This site poses a mixed chemical problem. The target, a GNAT family acetyltransferase from Eubacteriales, presents aromatic and basic side chains on a helix, beside strands and loops with exposed backbone. A binder must cover the nonpolar surface while supplying partners for the polar groups it buries.

Target sequence: MNEKIDLSGVFSLAYIKKSRYTGSFHSMRYLLELKDGQIAATIYPGPYCFEVTPDNEKETAFFEYSPEGLNETVAWLNQCYDERYREKDTLLTGDETIQ

Starting binder, a 66-residue minibinder: SGYSQEEIDAAQQRLGKLYEKTGSAEVVRREAERMMRENPEYAGAYPPLMHFIKVVEEIAADEAAN

In silico complex, binder last:
């Protein structure tokens, strides 16, 4: 069984209205914020913080500010990890549980 | 500190679930303060935890005003 990003305790409509959230999942970092009435989710590789990371290393997707959009955001983060980071992390650590 | 970003995220997750269960920002602050008091090696995690608690308190204040 592969572990996944779970934000159910922190990522709510009320929270994102008050503050952006920055987090990480293994080597993938992410920032969630409310931007122009939408959830804006950005992934980036680290090890630097969001502000220092070059724009060409960031990828942003937008979701509806709604319960459905929250779920889609988390699904997108997990998809990005599977597509862009999981294999690299497995090779670097040798840890099969990442998969 | 000895805290990774993933451990900070997990702590915030636990505190957020505690807020969902209790409806109380005061309970959440007390638990966060206990964690910091009992685990001084976590000093690097204190600023993001304090920020998280502040946001939870603001949410609770808004809910009380409505």
């Amino acid at each position: 069984m592969n572990e996944k990003i779970d934000l159910s305790g922190v990522f709510s409509l009320a929270y994102i209205k008050k503050s952006r959230y920055t987090g990480s999942f293994h080597s993938m970092r992410y920032l969630l914020e409310l931007k122009d009435g939408q959830i804006a989710a950005t992934i980036y590789p680290g090890p630097y913080c969001f502000e220092v990371t070059p724009d060409n290393e960031k990828e942003t997707a937008f979701f509806e500010y709604s319960p459905e959009g929250l779920n889609e955001t988390v699904a997108w983060l997990n998809q990005c990890y599977d597509e862009r980071y999981r294999e690299k992390d497995t090779l670097l650590t040798g840890d099969e549980t990442i998969q | 500190s000895g805290y990774s970003q993933e451990e900070i995220d997990a702590a915030q997750q636990r505190l957020g679930k505690l807020y969902e269960k209790t409806g109380s920002a005061e309970v959440v602050r007390r638990e966060a303060e206990r964690m910091m008091r009992e685990n001084p090696e976590y000093a690097g995690a204190y600023p993001p935890l304090m920020h998280f608690i502040k946001v939870v308190e603001e949410i609770a204040a808004d809910e009380a005003a409505n």

All structures and outcomes here come from computation, and none from an experiment. Each design makes swaps in the template, the best binder so far. Target residues are labelled as such; all others are the binder's. Initially, helix 1 lies along the target's loops and the strand around target Y21, while helix 3 covers the helix bearing target Y15 and K18.

## Design 1

What E20Q+D62E produces is tighter predicted binding. In helix 1, E20 only grazes target S8 and G9, whereas Q20 hydrogen-bonds to the target S8 backbone. In helix 3, the longer E62 keeps the salt bridge to target K18 and adds packing against it. Either swap could be responsible, and both enter the template.

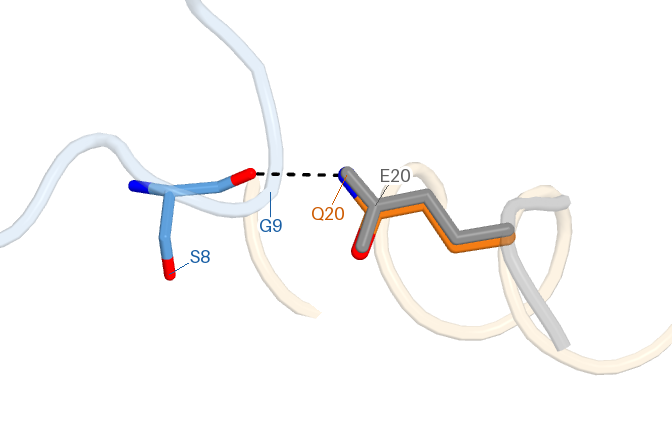
E20Q beside target S8 and G9, with the old side chain gray, the new one orange and target residues blue. In every panel, a dashed line is a polar contact in that particular model; the description keeps to bonds found in a majority of the models.

## Design 2

With K17P+F52I applied, binding is presumably much reduced. Proline loses the salt bridge from K17 to target D6 and probably distorts helix 1. F52 rests on target V10 and Y15, but the smaller isoleucine hardly reaches the tyrosine. The binder shifts, and the template stays.

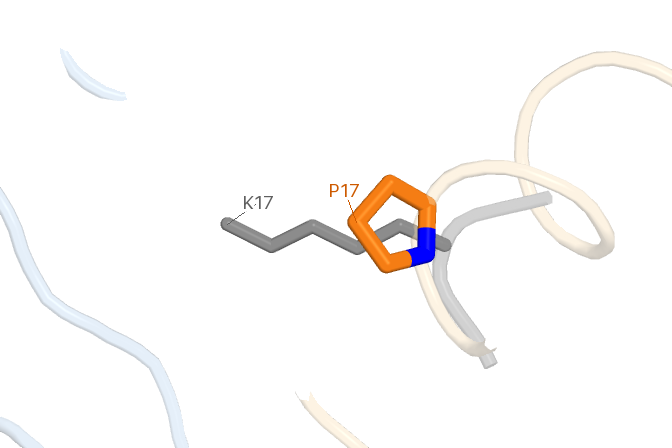
K17P, with the old binder laid onto the new pose.

## Design 3

The Q13H+Q20E+E62D variant is predicted to be far less able to bind. Q13 hydrogen-bonds to the backbone of target D6, G9 and V10, and to the D6 side chain. Histidine offers just a backbone bond to target S8 and packing on target V10, and the K17 salt bridge disappears. The other swaps undo Design 1, so blame cannot be apportioned.

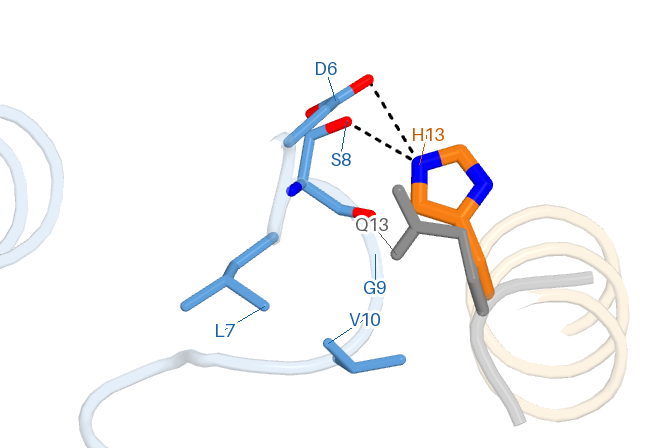
Q13H beside the target stretch from D6 to V10.

## Design 4

Next to the template, Q12N+G16V is expected to bind far worse. Asparagine, one carbon shorter, loses the hydrogen bond from Q12 to target Y21. Valine reaches target F11, but its bulk may displace helix 1: the pose moves, and E6 and Q13 lose hydrogen bonds.

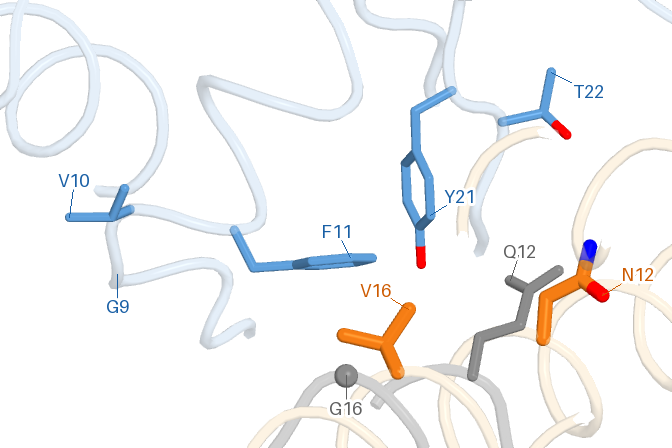
G16V and Q12N with target G9, V10, F11, Y21 and T22.

## Design 5

The complex bearing Q5M+E58Y is likely looser than the template's. Position 5 moves from target S24 to target R29. Y58 still lies against target K18, but I59 no longer does. Removing an acid beside that lysine may also weaken electrostatic attraction.

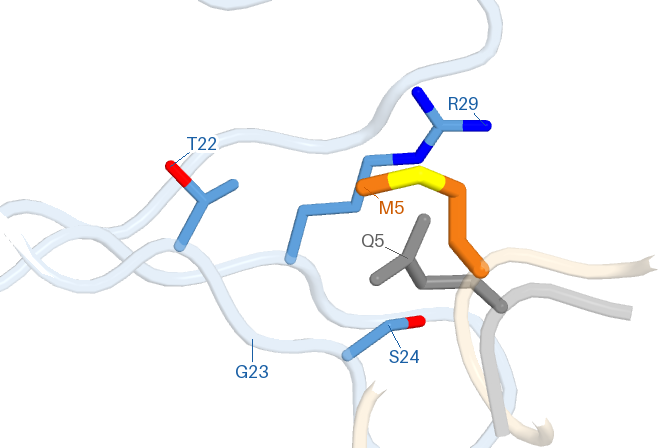
Q5M with target T22, G23, S24 and R29.

## Design 6

Q12N+E58R+E62P is modelled as a far worse binder. No reliable pose emerges, so explanations rest on the template's contacts. The swaps shorten the partner of target Y21, remove both acids beside target K18, and put a positive charge and a helix-breaking proline in their place.

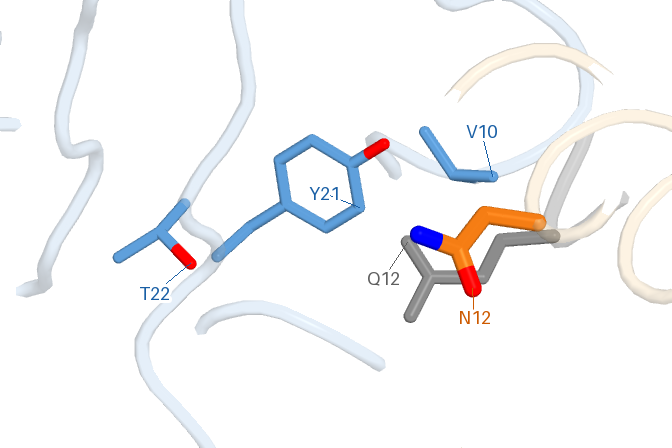
Q12N near target V10, Y21 and T22, with the variant laid onto the template's pose.

## Design 7

Q13H+Q20E+Y46V produces much weaker predicted binding. Histidine again replaces the glutamine's network with a backbone bond to target S8, and position 20 switches from target S8 to G9. Position 46 has no lasting contact either way. E62 is retained this time, which points to the pair shared with Design 3, though V46 could affect the fold.

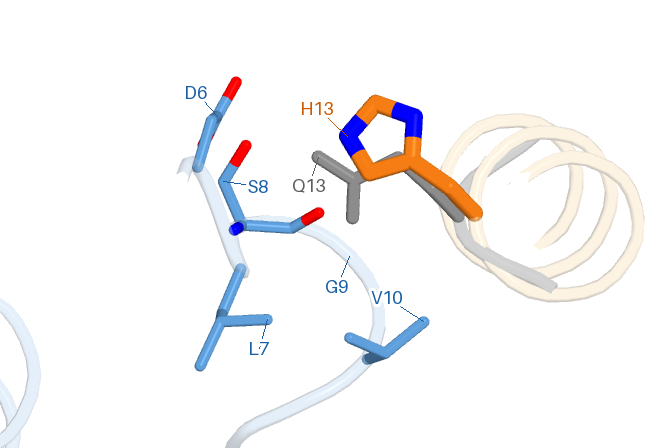
Q13H with target D6, L7, S8, G9 and V10.

## Design 8

With K17Y+H51Q applied, expected binding falls sharply. Tyrosine bonds to the backbone of target D6 and L7 but cannot form the lysine's salt bridge. Q51 loses the histidine's hydrogen bond to target S19. Fresh packing on target F11 apparently fails to offset these and other lost polar contacts.

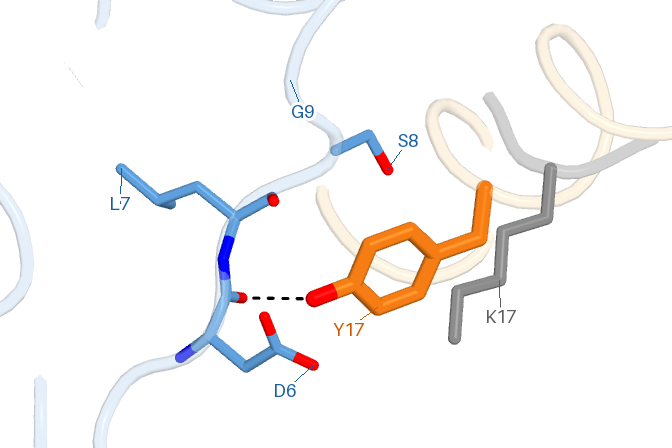
K17Y beside target D6, L7, S8 and G9.

## Design 9

Q12I+N39D is thought to leave the binder less able to bind. Isoleucine trades the hydrogen bond to target Y21 for packing on target V10 and Y21, while neighbouring Q13 loses its bonds to the target D6 side chain and V10 backbone. Position 39, in a loop, has no stable contact before or after. The template is still Design 1.

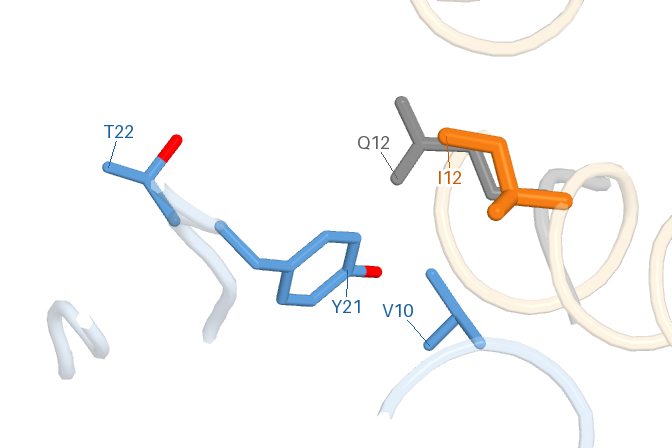
Q12I with target V10, Y21 and T22.

## Design 10

Next to the template, Q12I+Q13E+M50E is predicted to bind better. I12 lies against target Y21, E13 merely brushes target D6 and Y21, and position 50 remains without a lasting contact. Further along helix 1, E6 exchanges its backbone bond to target H26 for a salt bridge with target R29, Q5 packs against that arginine, and D9 against target S24.

These gains may outweigh the lost Q13 network, which is evidently dispensable in this setting. Since Q12I also appears in Design 9, its value seems to depend on the accompanying swaps. All three enter the template.

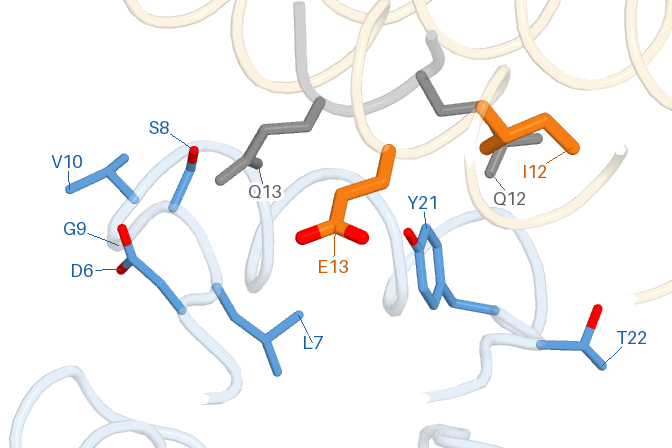
Q13E and Q12I with target D6 to V10, Y21 and T22.

## Design 11

The complex bearing E6H+E13V+I59L is likely far looser. Histidine gives up the salt bridge to target R29, and V13 only skims target Y21. Leucine keeps the contacts of I59 with target A14, Y15 and K18 but misses target F11, suggesting that the position of the branch matters.

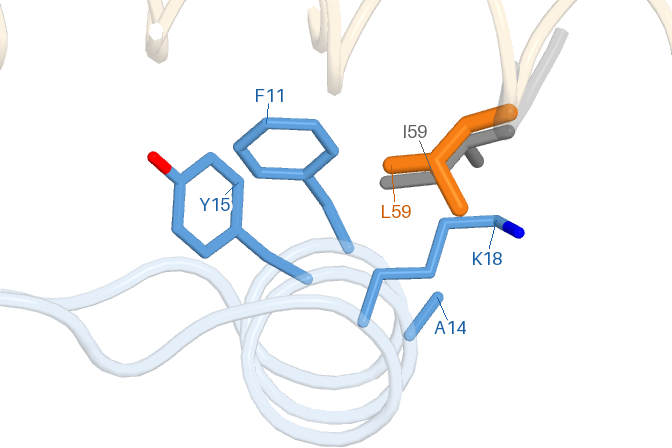
I59L with target F11, A14, Y15 and K18.

## Design 12

E6Q+H51Q+E58W is computed to be a far worse binder, and it has no dependable pose. In the template, E6 and E58 form salt bridges with target R29 and K18, and H51 bonds to target S19. Altering three widely spaced polar anchors together is a plausible cause.

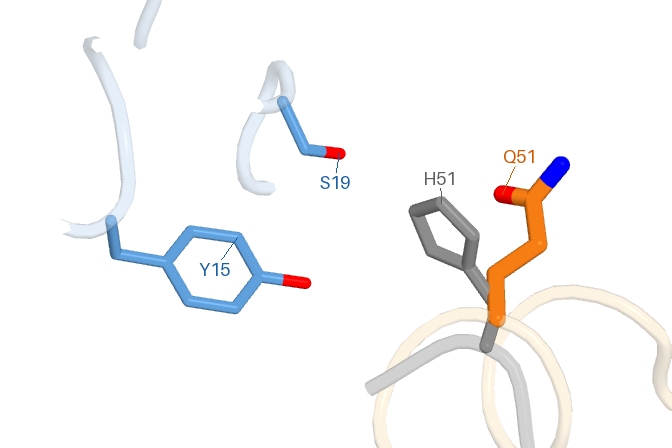
H51Q near target Y15 and S19, with the variant laid onto the template's pose.

## Design 13

What I12L+I59L+E62G produces is much weaker predicted binding. Leucine makes less contact than isoleucine at both sites, scarcely meeting target Y21 from position 12 and again missing target F11 from position 59. Glycine removes a salt bridge to target K18 and may loosen the helix end.

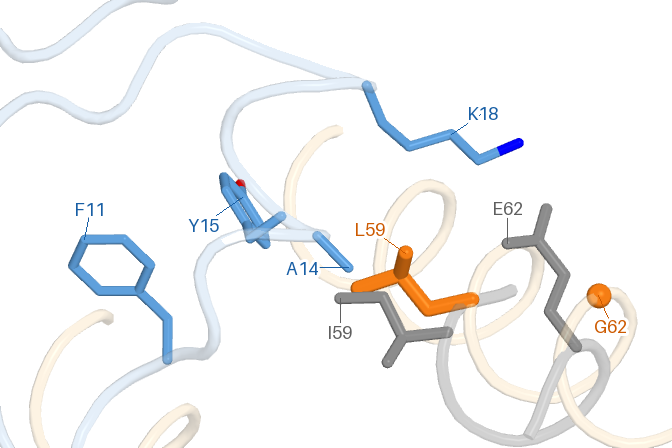
I59L and E62G with target F11, A14, Y15 and K18.

## Design 14

With E6Q+V56I+E62A applied, binding is presumably greatly reduced. Q6 bonds to the target H26 backbone instead of pairing with target R29, and A62 loses target K18, so two salt bridges go. Although larger than valine, I56 loses contact with target F11, as do Y19 and F52.

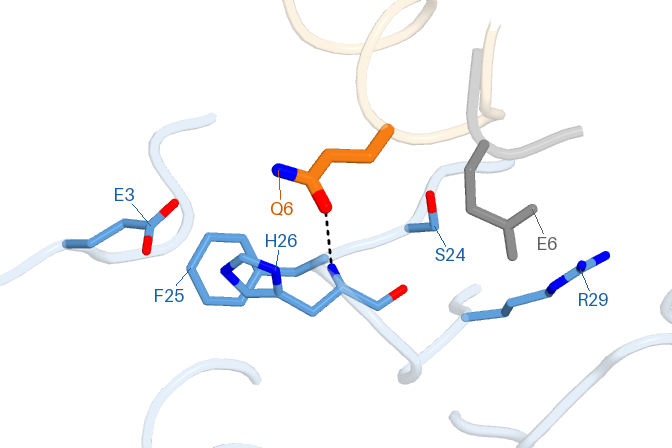
E6Q with target E3, S24, F25, H26 and R29.

## Design 15

E6S+F52I+E58K is expected to leave the binder far less able to bind. No trustworthy pose is found. Judging from the template, serine removes the charge facing target R29, isoleucine removes the ring lying on target F11 and Y15, and lysine would repel target K18.

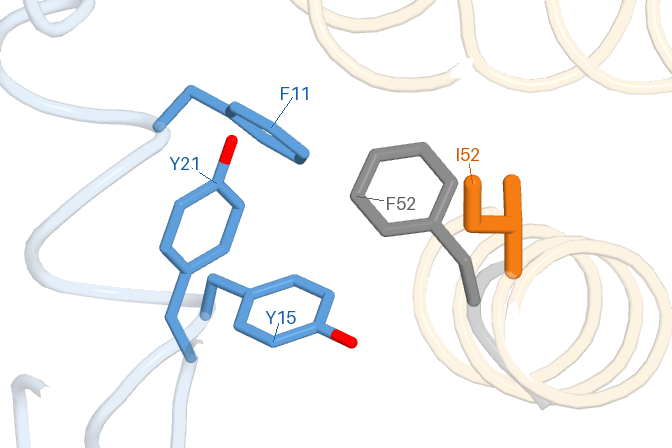
F52I near target F11, Y15 and Y21, with the variant laid onto the template's pose.

## Design 16

Next to the template, I8V+N39D+P48L is predicted to bind better. None of these positions holds a lasting target contact, before or after. Elsewhere, E6 gains packing on target S24 and I12 loses it on target Y21. The contacts do not explain the gain, though replacing a proline might steady helix 3. All three swaps are kept.

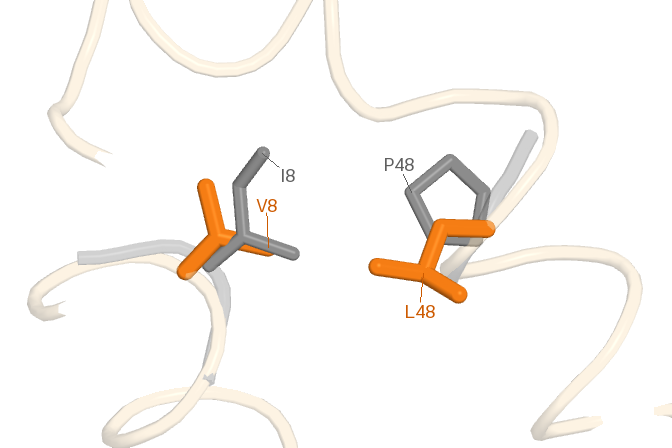
I8V and P48L, with no target residue near enough to draw.

## The resulting binder

Design 16 is the best overall, with a confidently modelled interface and far better predicted binding than the start. It carries I8V+Q12I+Q13E+E20Q+N39D+P48L+M50E+D62E.

Final sequence: SGYSQEEVDAAIERLGKLYQKTGSAEVVRREAERMMREDPEYAGAYPLLEHFIKVVEEIAAEEAAN

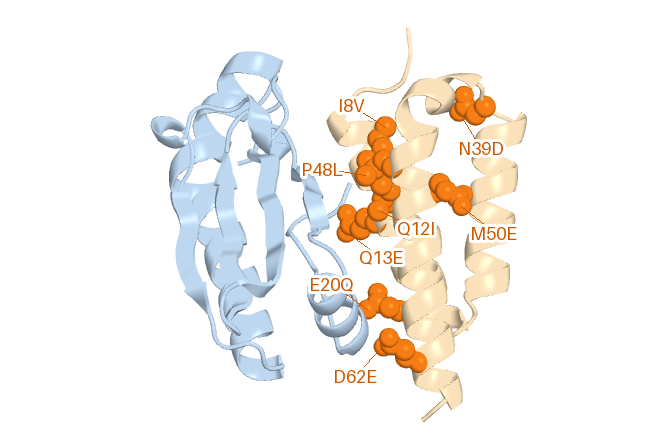
The whole final complex, with the target pale blue, the binder pale orange and side chains that differ from the start as orange spheres.

## What this target wants

The predictions favor a nonpolar centre bordered by complementary charges, although the swaps come in groups and individual roles remain inferences. Aromatic F52 and branched V55, V56 and I59 together cover target F11, A14 and Y15, with Y19 also resting on target F11. Around them, E6 pairs with target R29, E58 and E62 with target K18, and K17 with target D6.

Hydrogen-bonding side chains complete the rim: D9 to target S24, E13 to target N2, Q20 to the target S8 backbone, and H51 to target S19.

The predictions disfavor designs that neutralize or reverse those charges, introduce proline at 17 or 62, or replace F52 with isoleucine or I59 with leucine. Asparagine at 12, histidine at 13 and glutamine at 51 likewise appear only in designs predicted to bind much more weakly.